# A nanobody against the edge of a bacterial nucleotidyl transferase domain

The surface covered by this nanobody ran along the N-terminal strand of a bacterial polymerase nucleotidyl transferase domain-containing protein. It took in the exposed edge of that strand, a hydrophobic patch beside it and the surrounding loops, one of them acidic.

Target sequence: MIVKLNIDKNKLDKFCKENNIKKLSFFGSILTDKFTDASDIDILVEFKKDHKPGFLGMAKMERELSEFLNIKIDLKTIEELSQHIRESIVQEAEVKYG

Starting nanobody (VHH): QVQLVESGGGLVRTGGSLRLSCAASGSSERIRRFKWYRQAPGLQREWIATIISANFSMYASSVEGRFTGSRENEETVYLYLNNLEPEDTAVYYCEVITARTGRSYWGQGTQVTVSS

Folding the sequences together gives this model.
Amino acid sequence: MIVKLNIDKNKLDKFCKENNIKKLSFFGSILTDKFTDASDIDILVEFKKDHKPGFLGMAKMERELSEFLNIKIDLKTIEELSQHIRESIVQEAEVKYG
Amino acid sequence: QVQLVESGGGLVRTGGSLRLSCAASGSSERIRRFKWYRQAPGLQREWIATIISANFSMYASSVEGRFTGSRENEETVYLYLNNLEPEDTAVYYCEVITARTGRSYWGQGTQVTVSS
């Protein structure tokens, strides 16, 4: 089963521009038949060169994105992904910005 | 007790469009999600859409691009059915999930019939 995501493009584009995001993608269970009402939504972000936020900045973006989408978000960078699954996740991720 | 009123079903020709609605009332708490399902004769009930917020929704691939949900307000959602085909003929059901308690409530369904 394939789940198709629809997100307000104008608001997402604004969020990404304001936060110096180069690319934003969905990955994990949201793209599979294993997604449930209790699941968090995994989002992968890449930042513009030299614009990486610190830990608190990431936490702030995660909260804002969770409020915008009205669901719990788990925001990750490529570096936070396990080395064993990193290539697979990036290849399979559904890009929504960038 | 949450009560659901589904409406908008009917008979339409192939290629036609319908707007289904699901209105929840009587809830003492916010509605967390609205979900749409359909059940064709002799088949299992099939999930087709989840309306999370005005900004975010999810669709089964079988209806992607043709069906669009919108959340009118905290208690009402619409499902726009476009470019309908005979295989879309089914009873369409709305389910709501309450925010604090996580309880599930169902409507009685609305019939959609697509003629060739």
């Amino acid at each position: 089963m394939i789940v198709k995501l629809n997100i307000d493009k104008n608001k997402l584009d604004k969020f990404c521009k304001e936060n110096n995001i180069k690319k934003l993608s969905f990955f994990g269970s949201i793209l599979t038949d294993k997604f449930t009402d209790a699941s968090d939504i995994d989002i992968l972000v890449e930042f513009k060169k030299d614009h990486k936020p610190g830990f608190l900045g990431m936490a702030k973006m995660e909260r804002e994105l969770s409020e915008f989408l009205n669901i719990k978000i788990d925001l990750k960078t490529i570096e936070e992904l396990s080395q064993h699954i990193r290539e697979s996740i990036v290849q399979e991720a559904e890009v929504k910005y960038g | 007790q949450v009560q659901l009123v589904e409406s908008g079903g009917g008979l339409v020709r192939t290629g036609g469009s319908l707007r289904l609605s699901c209105a929840a009332s009587g809830s003492s708490e916010r509605i967390r999600r609205f979900k749409w399902y359909r059940q064709a004769p002799g088949l299992q009930r099939e999930w087709i859409a989840t309306i999370i917020s005005a900004n975010f929704s999810m669709y089964a691939s079988s209806v992607e691009g043709r069906f669009t949900g919108s959340r009118e307000n905290e208690e009402t959602v619409y499902l726009y059915l476009n470019n309908l085909e005979p295989e879309d003929t089914a009873v369409y059901y709305c389910e709501v999930i309450t925010a604090r308690t996580g309880r599930s409530y169902w409507g009685q369904g609305t019939q959609v019939t697509v003629s060739s």

All structures and outcomes described here were predicted by computation, and none was measured in an experiment. Residues are numbered sequentially along each chain, without an antibody numbering scheme.

In the starting model, the binder's CDR2 paired with the target strand. Binder N55, S57, Y59 and framework S61 made backbone hydrogen bonds to target D8, N6, K4 and I2, respectively. Binder F56 and M58 covered the hydrophobic patch, I52 lay against target N70 and I71, and R33 and K35 in CDR1 formed salt bridges with target D37.

Mutations always refer to the binder. Each design was built on and compared with the baseline, the best sequence up to that point.

## The strand edge and the hydrophobic patch

Design 1 combined N55→Y, F56→T and S57→H in CDR2, and it underperformed the starting sequence in silico. No complex could be modelled with confidence, so the mutations were dropped. Binder F56 had nestled among target L5, I7, F26, I41, L69 and I71, a space that a small, polar threonine would fill poorly. Binder N55 had hydrogen-bonded to target K11 and the backbone of F68, and S57 had paired with target N6. Lost hydrophobic contact was a plausible cause, though the three mutations were not separated.

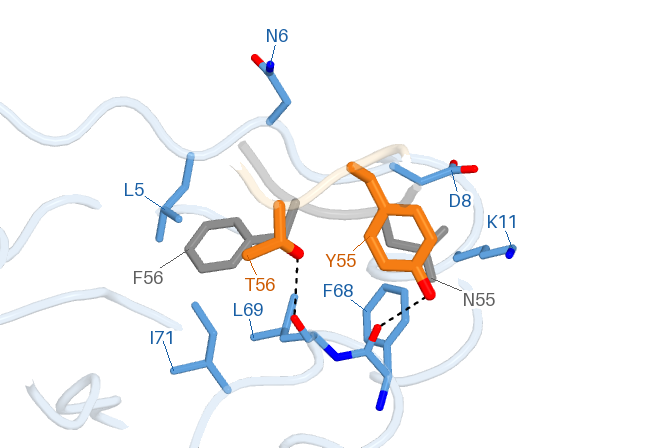
Binder F56→T and N55→Y near target L5, N6, D8, K11, F68, L69 and I71, with old side chains in gray, new ones in orange and target residues in blue. These views use one predicted model apiece and draw its polar contacts as dashes; some don't hold up in repeat predictions, and the text doesn't count them.

Design 2, with K35→F in CDR1 and M58→F in CDR2, underperformed in silico and was discarded. Its placement on the target was uncertain. Phenylalanine could not replace the salt bridge from binder K35 to target D37. At binder position 58, a rigid ring may have fitted less easily than flexible methionine among target V3, L5, I30 and F35. Either change could have been responsible.

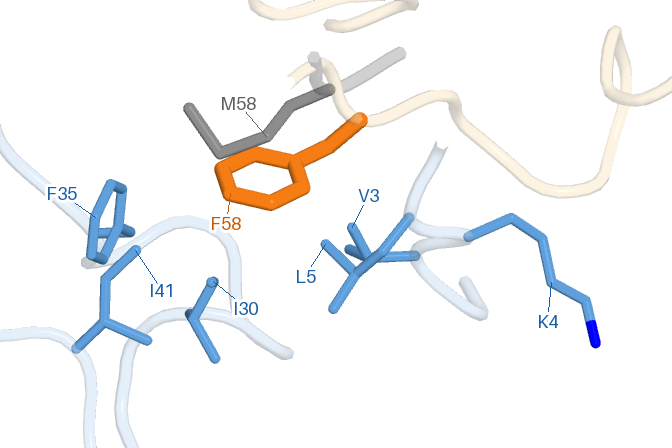
Binder M58→F beside target V3, K4, L5, I30, F35 and I41.

Design 3 paired Y59→F in CDR2 with G102→L in CDR3. It outperformed the baseline in silico, and both mutations were carried forward. Without the hydroxyl, binder F59 kept the backbone bond to target K4 and the contact with N6. Position 102 had no consistent contact as either glycine or leucine. Elsewhere, binder R32 and R33 gained hydrogen bonds to the backbone of target D37 and T36, respectively, and binder F56 reached target I30. The mutated residues' own contacts did not explain the gain.

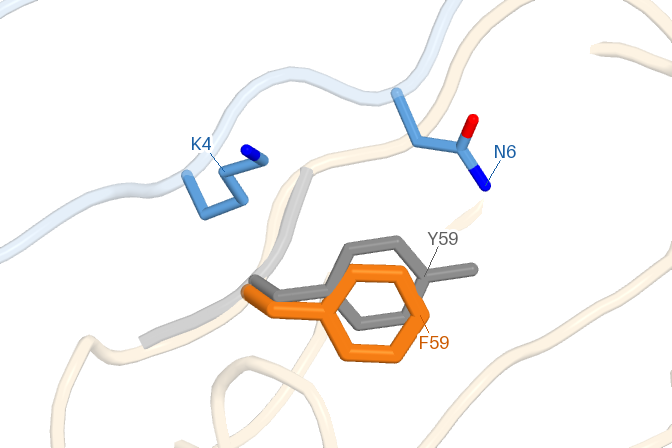
Binder Y59→F beside target K4 and N6.

## CDR1, the acidic loop and the strand pairing

Design 4 carried R33→I in CDR1 and N55→H in CDR2 and performed on a par with the baseline in silico, so it was not adopted. Binder I33 still touched target D37 but lacked arginine's salt bridge and its hydrogen bonds to the loop backbone. Binder H55 kept the backbone pairing with target D8, hydrogen-bonded to D8 and K11, and lost the bond to the F68 backbone. Binder R32 picked up contacts with target S39 and I71. Gains may have offset losses, or the salt bridge at position 33 may have mattered little.

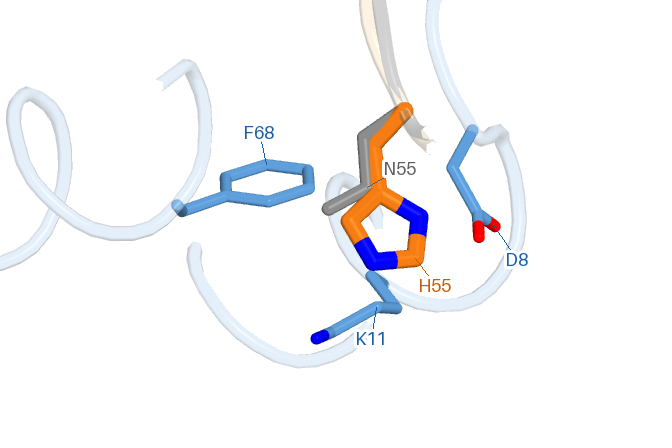
Binder N55→H with target D8, K11 and F68.

Design 5 introduced R32→H, F56→M and S57→F, and it underperformed in silico by a wide margin. It yielded no reliable binding geometry, and the baseline stood. Binder R32 had reached the backbone of target D37, and S57 had paired with target N6. Methionine kept position 56 hydrophobic but lacked the broad, flat ring that had filled the target patch. Shape may therefore have mattered there, although the other mutations clouded that inference.

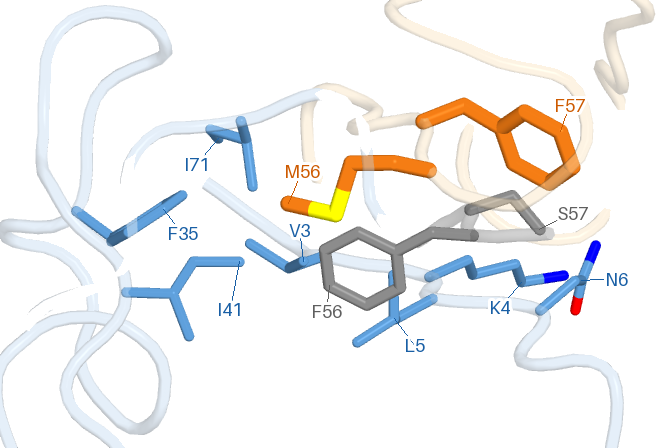
Binder F56→M and S57→F near target V3, K4, L5, N6, F35, I41 and I71.

With S28→T in CDR1 and S57→T and F59→Y in CDR2, design 6 underperformed in silico and was set aside. Position 28 made no lasting contact before or after, but the strand pairing slipped by two residues. Binder T57 bonded to target K4 instead of N6, and Y59 to I2 instead of K4. Binder T50 met target D37, while R32 and R33 lost bonds to that loop and W47 left target V3. The altered register probably contributed, but it could not be traced to one mutation.

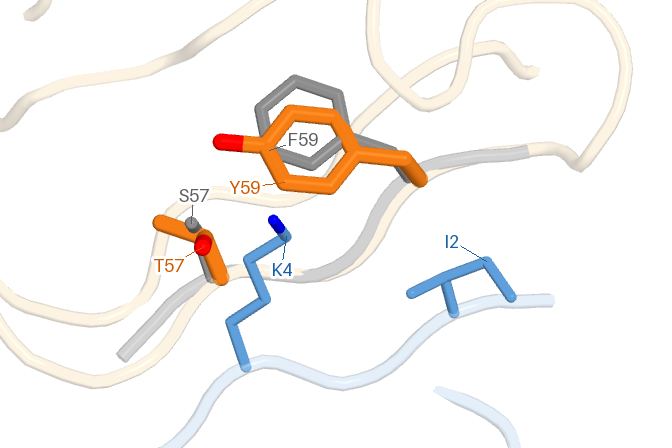
Binder F59→Y and S57→T with target I2 and K4, the old binder superimposed on the new pose.

Design 7 made the mutations R33→G and F59→L. In silico it heavily underperformed the baseline, which was retained, and the prediction did not settle on a trustworthy complex. Glycine removed the whole side chain that had engaged target T36 and D37, and leucine replaced the ring that had rested on target N6. Since design 4 had tolerated isoleucine at binder position 33, loss of charge alone seemed an incomplete explanation. Added flexibility or the missing ring may have counted.

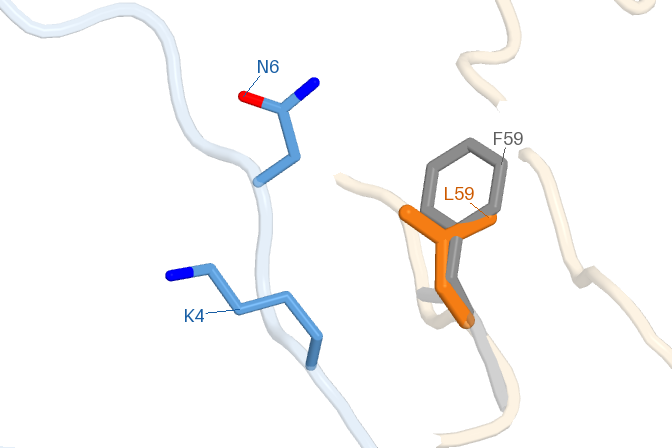
Binder F59→L beside target K4 and N6, the variant superimposed on the earlier design's pose.

Design 8, which combined K35→R and S57→N, greatly underperformed in silico and was not kept. There was no dependable model of its interface. Arginine preserved the charge that binder K35 had offered target D37, but its larger head group may not have fitted the same space. Asparagine is less inclined than serine to form a strand and might have disturbed the pairing with target N6. Neither explanation was tested alone.

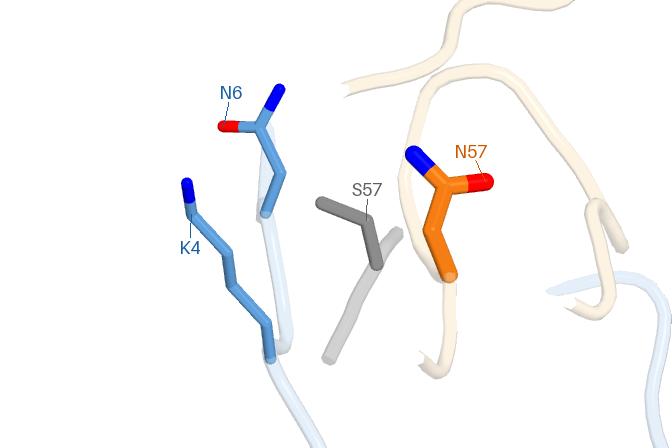
Binder S57→N near target K4 and N6.

## CDR2 and the loop around target N70

Design 9 had a single CDR2 mutation, I52→F, and strongly outperformed the baseline in silico, replacing it. Isoleucine had lain against target N70 and I71. Phenylalanine kept the backbone hydrogen bond to N70 and the contact with I71 while also reaching target F35. Binder S53 gained a bond to the backbone of target F68, although binder F56 lost contact with target I30 and I71, and R33 with target T36. The larger ring probably helped by spanning the hydrophobic surface between two target loops.

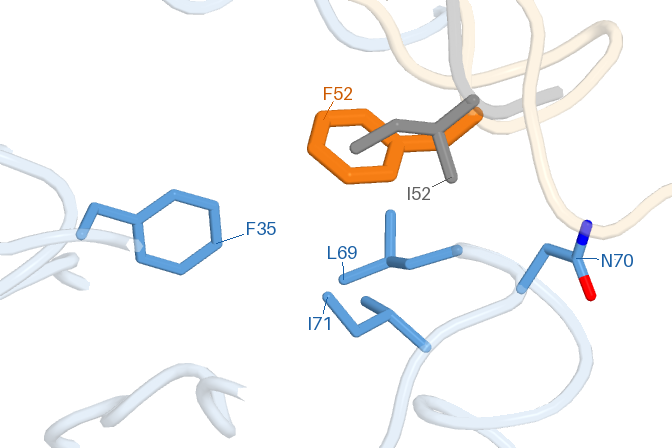
Binder I52→F among target F35, L69, N70 and I71.

Design 10 changed only S57→I and matched the baseline in silico, so serine stayed. Both residues made the same backbone hydrogen bond with target N6. Side chains along a strand point in alternating directions, so this one would face away from the patch covered by binder F56 and M58. That could explain why exchanging a hydroxyl for a branched hydrocarbon made little difference.

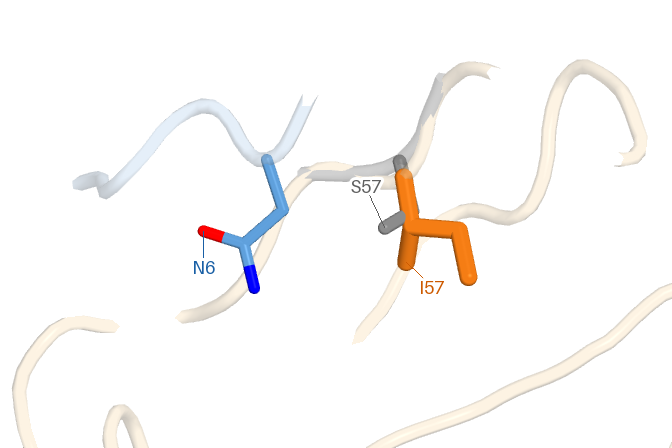
Binder S57→I next to target N6.

Design 11 combined F52→V and S53→L in CDR2. It underperformed severely in silico and was dropped, with no well-supported complex to inspect. Valine was probably too short to reach both target F35 and I71 as the ring had. Leucine also lacked the hydroxyl with which binder S53 could bond to the backbone of target F68. Their separate effects remained unknown.

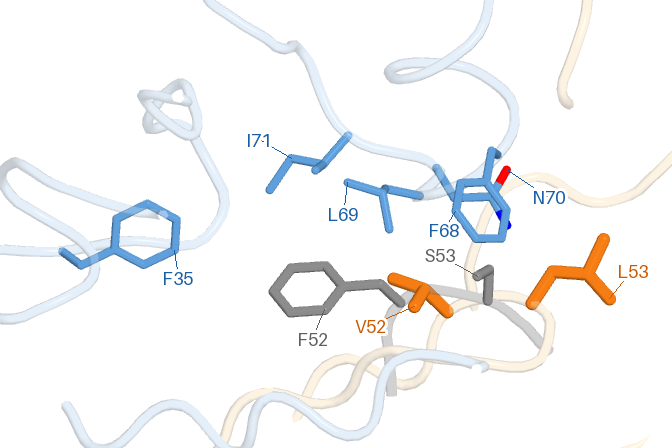
Binder F52→V and S53→L near target F35, F68, L69, N70 and I71.

Design 12 brought together R32→G and F59→Y, outperformed the baseline in silico and took its place. By this stage binder position 32 was hydrogen-bonding to target N70 through its backbone, which glycine did equally well. Binder Y59 kept the pairing with target K4, though its contact with N6 was not seen in this model. No new contact accounted for the improvement. Glycine may have let CDR1 settle more comfortably, but its effect was not isolated.

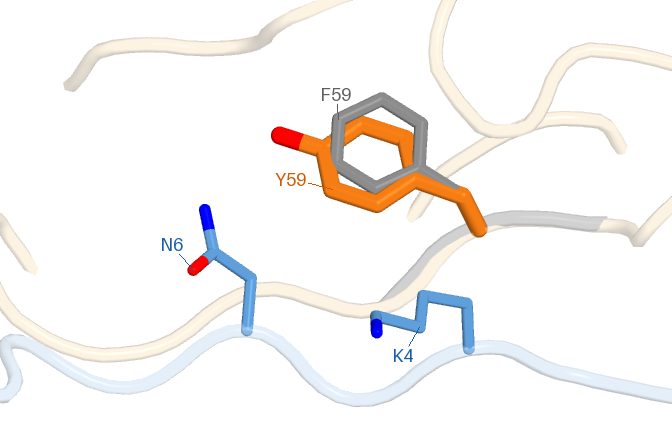
Binder F59→Y alongside target K4 and N6.

Design 13, carrying K35→R and F56→Q, underperformed drastically in silico and was discarded. The binder could not be positioned with any certainty. Glutamine offered a polar amide to target L5, I7, F26, I41 and L69, which had surrounded a nonpolar ring. The lysine that paired with target D37 was also replaced. Every design altering binder F56 or K35 had fared poorly, though always with other mutations present.

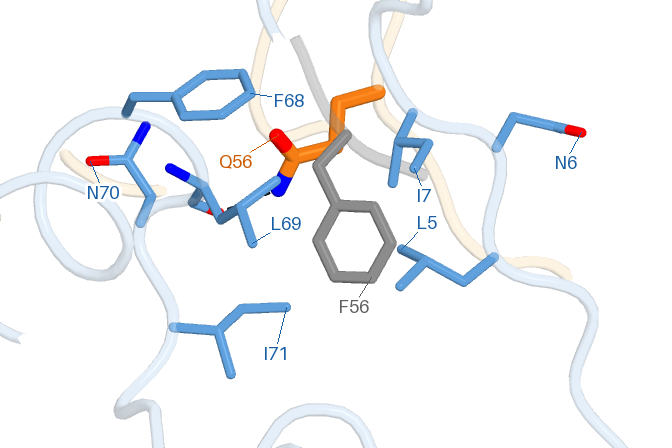
Binder F56→Q near target L5, N6, I7, F68, L69, N70 and I71.

In design 14 the mutations were F52→Y and L102→G. The pair underperformed in silico and was not carried forward. Binder Y52 kept its contacts with target N70 and I71 but lost F35, perhaps because the hydroxyl suited that nonpolar spot poorly. Binder L102 had come to rest against target A38, and glycine gave up that contact. Binder I97 also left target D37, while R33 touched D37 and M58 touched target V3. Either mutation could have caused the decline.

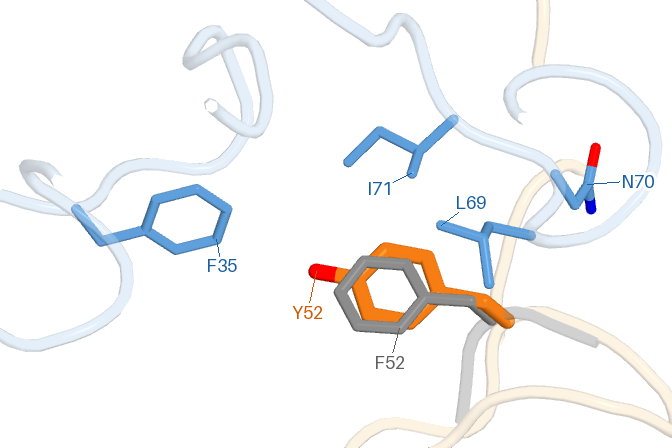
Binder F52→Y among target F35, L69, N70 and I71.

## The polar rim and the strand register

Design 15 used R30→K in CDR1 and S57→G in CDR2, and it came out level with the baseline in silico. Neither mutation was kept. Lysine did not maintain the hydrogen bond from binder R30 to target N70, while glycine preserved the backbone pairing with target N6. Binder R33 and M58 gained contacts with target D37 and V3, respectively. Both original side chains appeared dispensable in this setting.

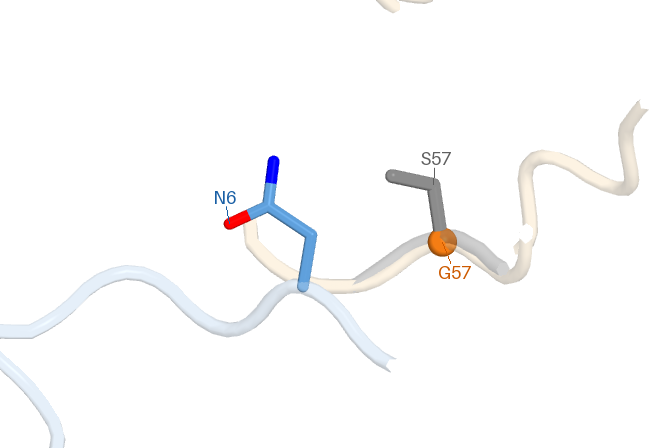
Binder S57→G next to target N6.

Design 16 consisted of A54→E alone, in CDR2. It underperformed in silico by a large margin, leaving the baseline unchanged. Alanine had made no consistent contact, whereas glutamate formed a salt bridge with target K11. Binder K35 also drew closer to target D37, but binder M58 lost target I30 and L102 lost target A38. An exposed salt bridge often contributes little, because both charges already interact well with water, and here it may not have repaid the lost hydrophobic contacts.

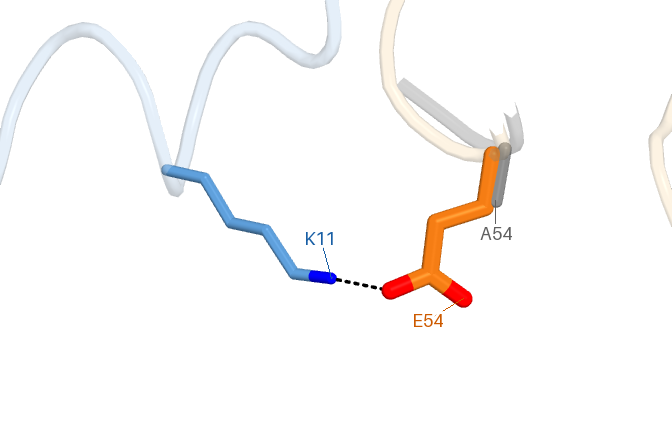
Binder A54→E with target K11.

Design 17 consisted of R30→L, A54→E and S57→T. It outperformed the baseline in silico, and all three mutations were adopted. Binder L30 gave up the hydrogen bond to target N70, T57 held the pairing with target N6, and E54 again bridged to target K11. This time the contacts with target I30 and A38 survived. Threonine favors strands and may have steadied CDR2, though it had accompanied a slipped register in design 6. The contrast with design 16 showed that R30→L, S57→T or both mattered when glutamate was present.

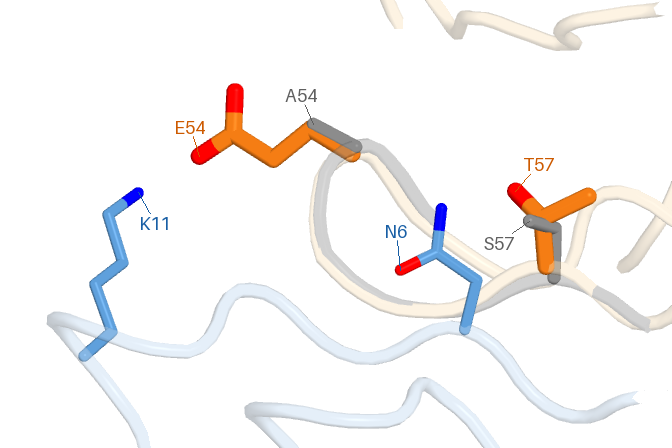
Binder S57→T and A54→E with target N6 and K11.

Design 18 applied F52→I, T57→S and L102→G, underperformed sharply in silico and was not kept. Binder I52 touched target N70 but missed F35 and I71, and G102 left target A38. The strand slipped again, with binder S57 pairing with target K4 and N55 with N6. Binder T50 met target D37, while G32, W47 and S53 lost their contacts with target N70, V3 and F68, respectively. Design 9 suggested that removing the ring was a major cause, although the other reversions may have contributed.

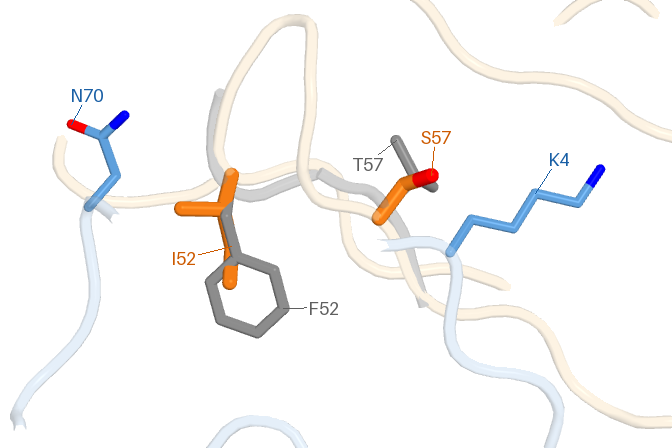
Binder F52→I and T57→S with target K4 and N70, the old binder superimposed on the new pose.

## The resulting complex

Design 17 was the best overall. It far outperformed the starting nanobody in silico, and its interface was predicted with confidence. It differed from the start by R30→L, R32→G, I52→F, A54→E, S57→T and G102→L.

Its sequence: QVQLVESGGGLVRTGGSLRLSCAASGSSELIGRFKWYRQAPGLQREWIATIFSENFTMYASSVEGRFTGSRENEETVYLYLNNLEPEDTAVYYCEVITARTLRSYWGQGTQVTVSS

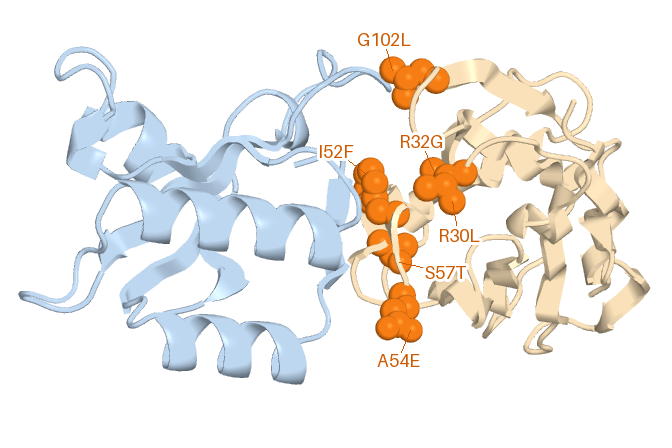
The whole final complex, with the target in pale blue, the binder in pale orange and side chains that differ from the start as orange spheres.

## What this target wants from a binder

The predictions favored a CDR2 strand held in register, with binder positions 55, 57, 59 and 61 paired to target D8, N6, K4 and I2. Position 57 accepted serine, threonine, isoleucine or glycine in suitable backgrounds, and position 59 either tyrosine or phenylalanine. Both designs with a slipped register underperformed.

Beside the strand, the models favored hydrophobic side chains of the right shape. The clearest evidence was for phenylalanine at binder position 52, spanning target F35 and I71. Binder F56 in the patch around target I7 and L69, M58 over target V3 and I30, and L102 against target A38 were also favored, though only on evidence from combined mutations.

At the edges, the predictions supported binder K35 facing target D37, and S53 and N55 bonding to the backbone of target F68. The arginines at binder positions 30, 32 and 33 could each be replaced in some setting, and E54 was acceptable only with accompanying mutations. The computed results argued against shrinking the rings at binder positions 52 and 56, placing polar groups in the hydrophobic patch, or adding a salt bridge at the expense of nonpolar contact.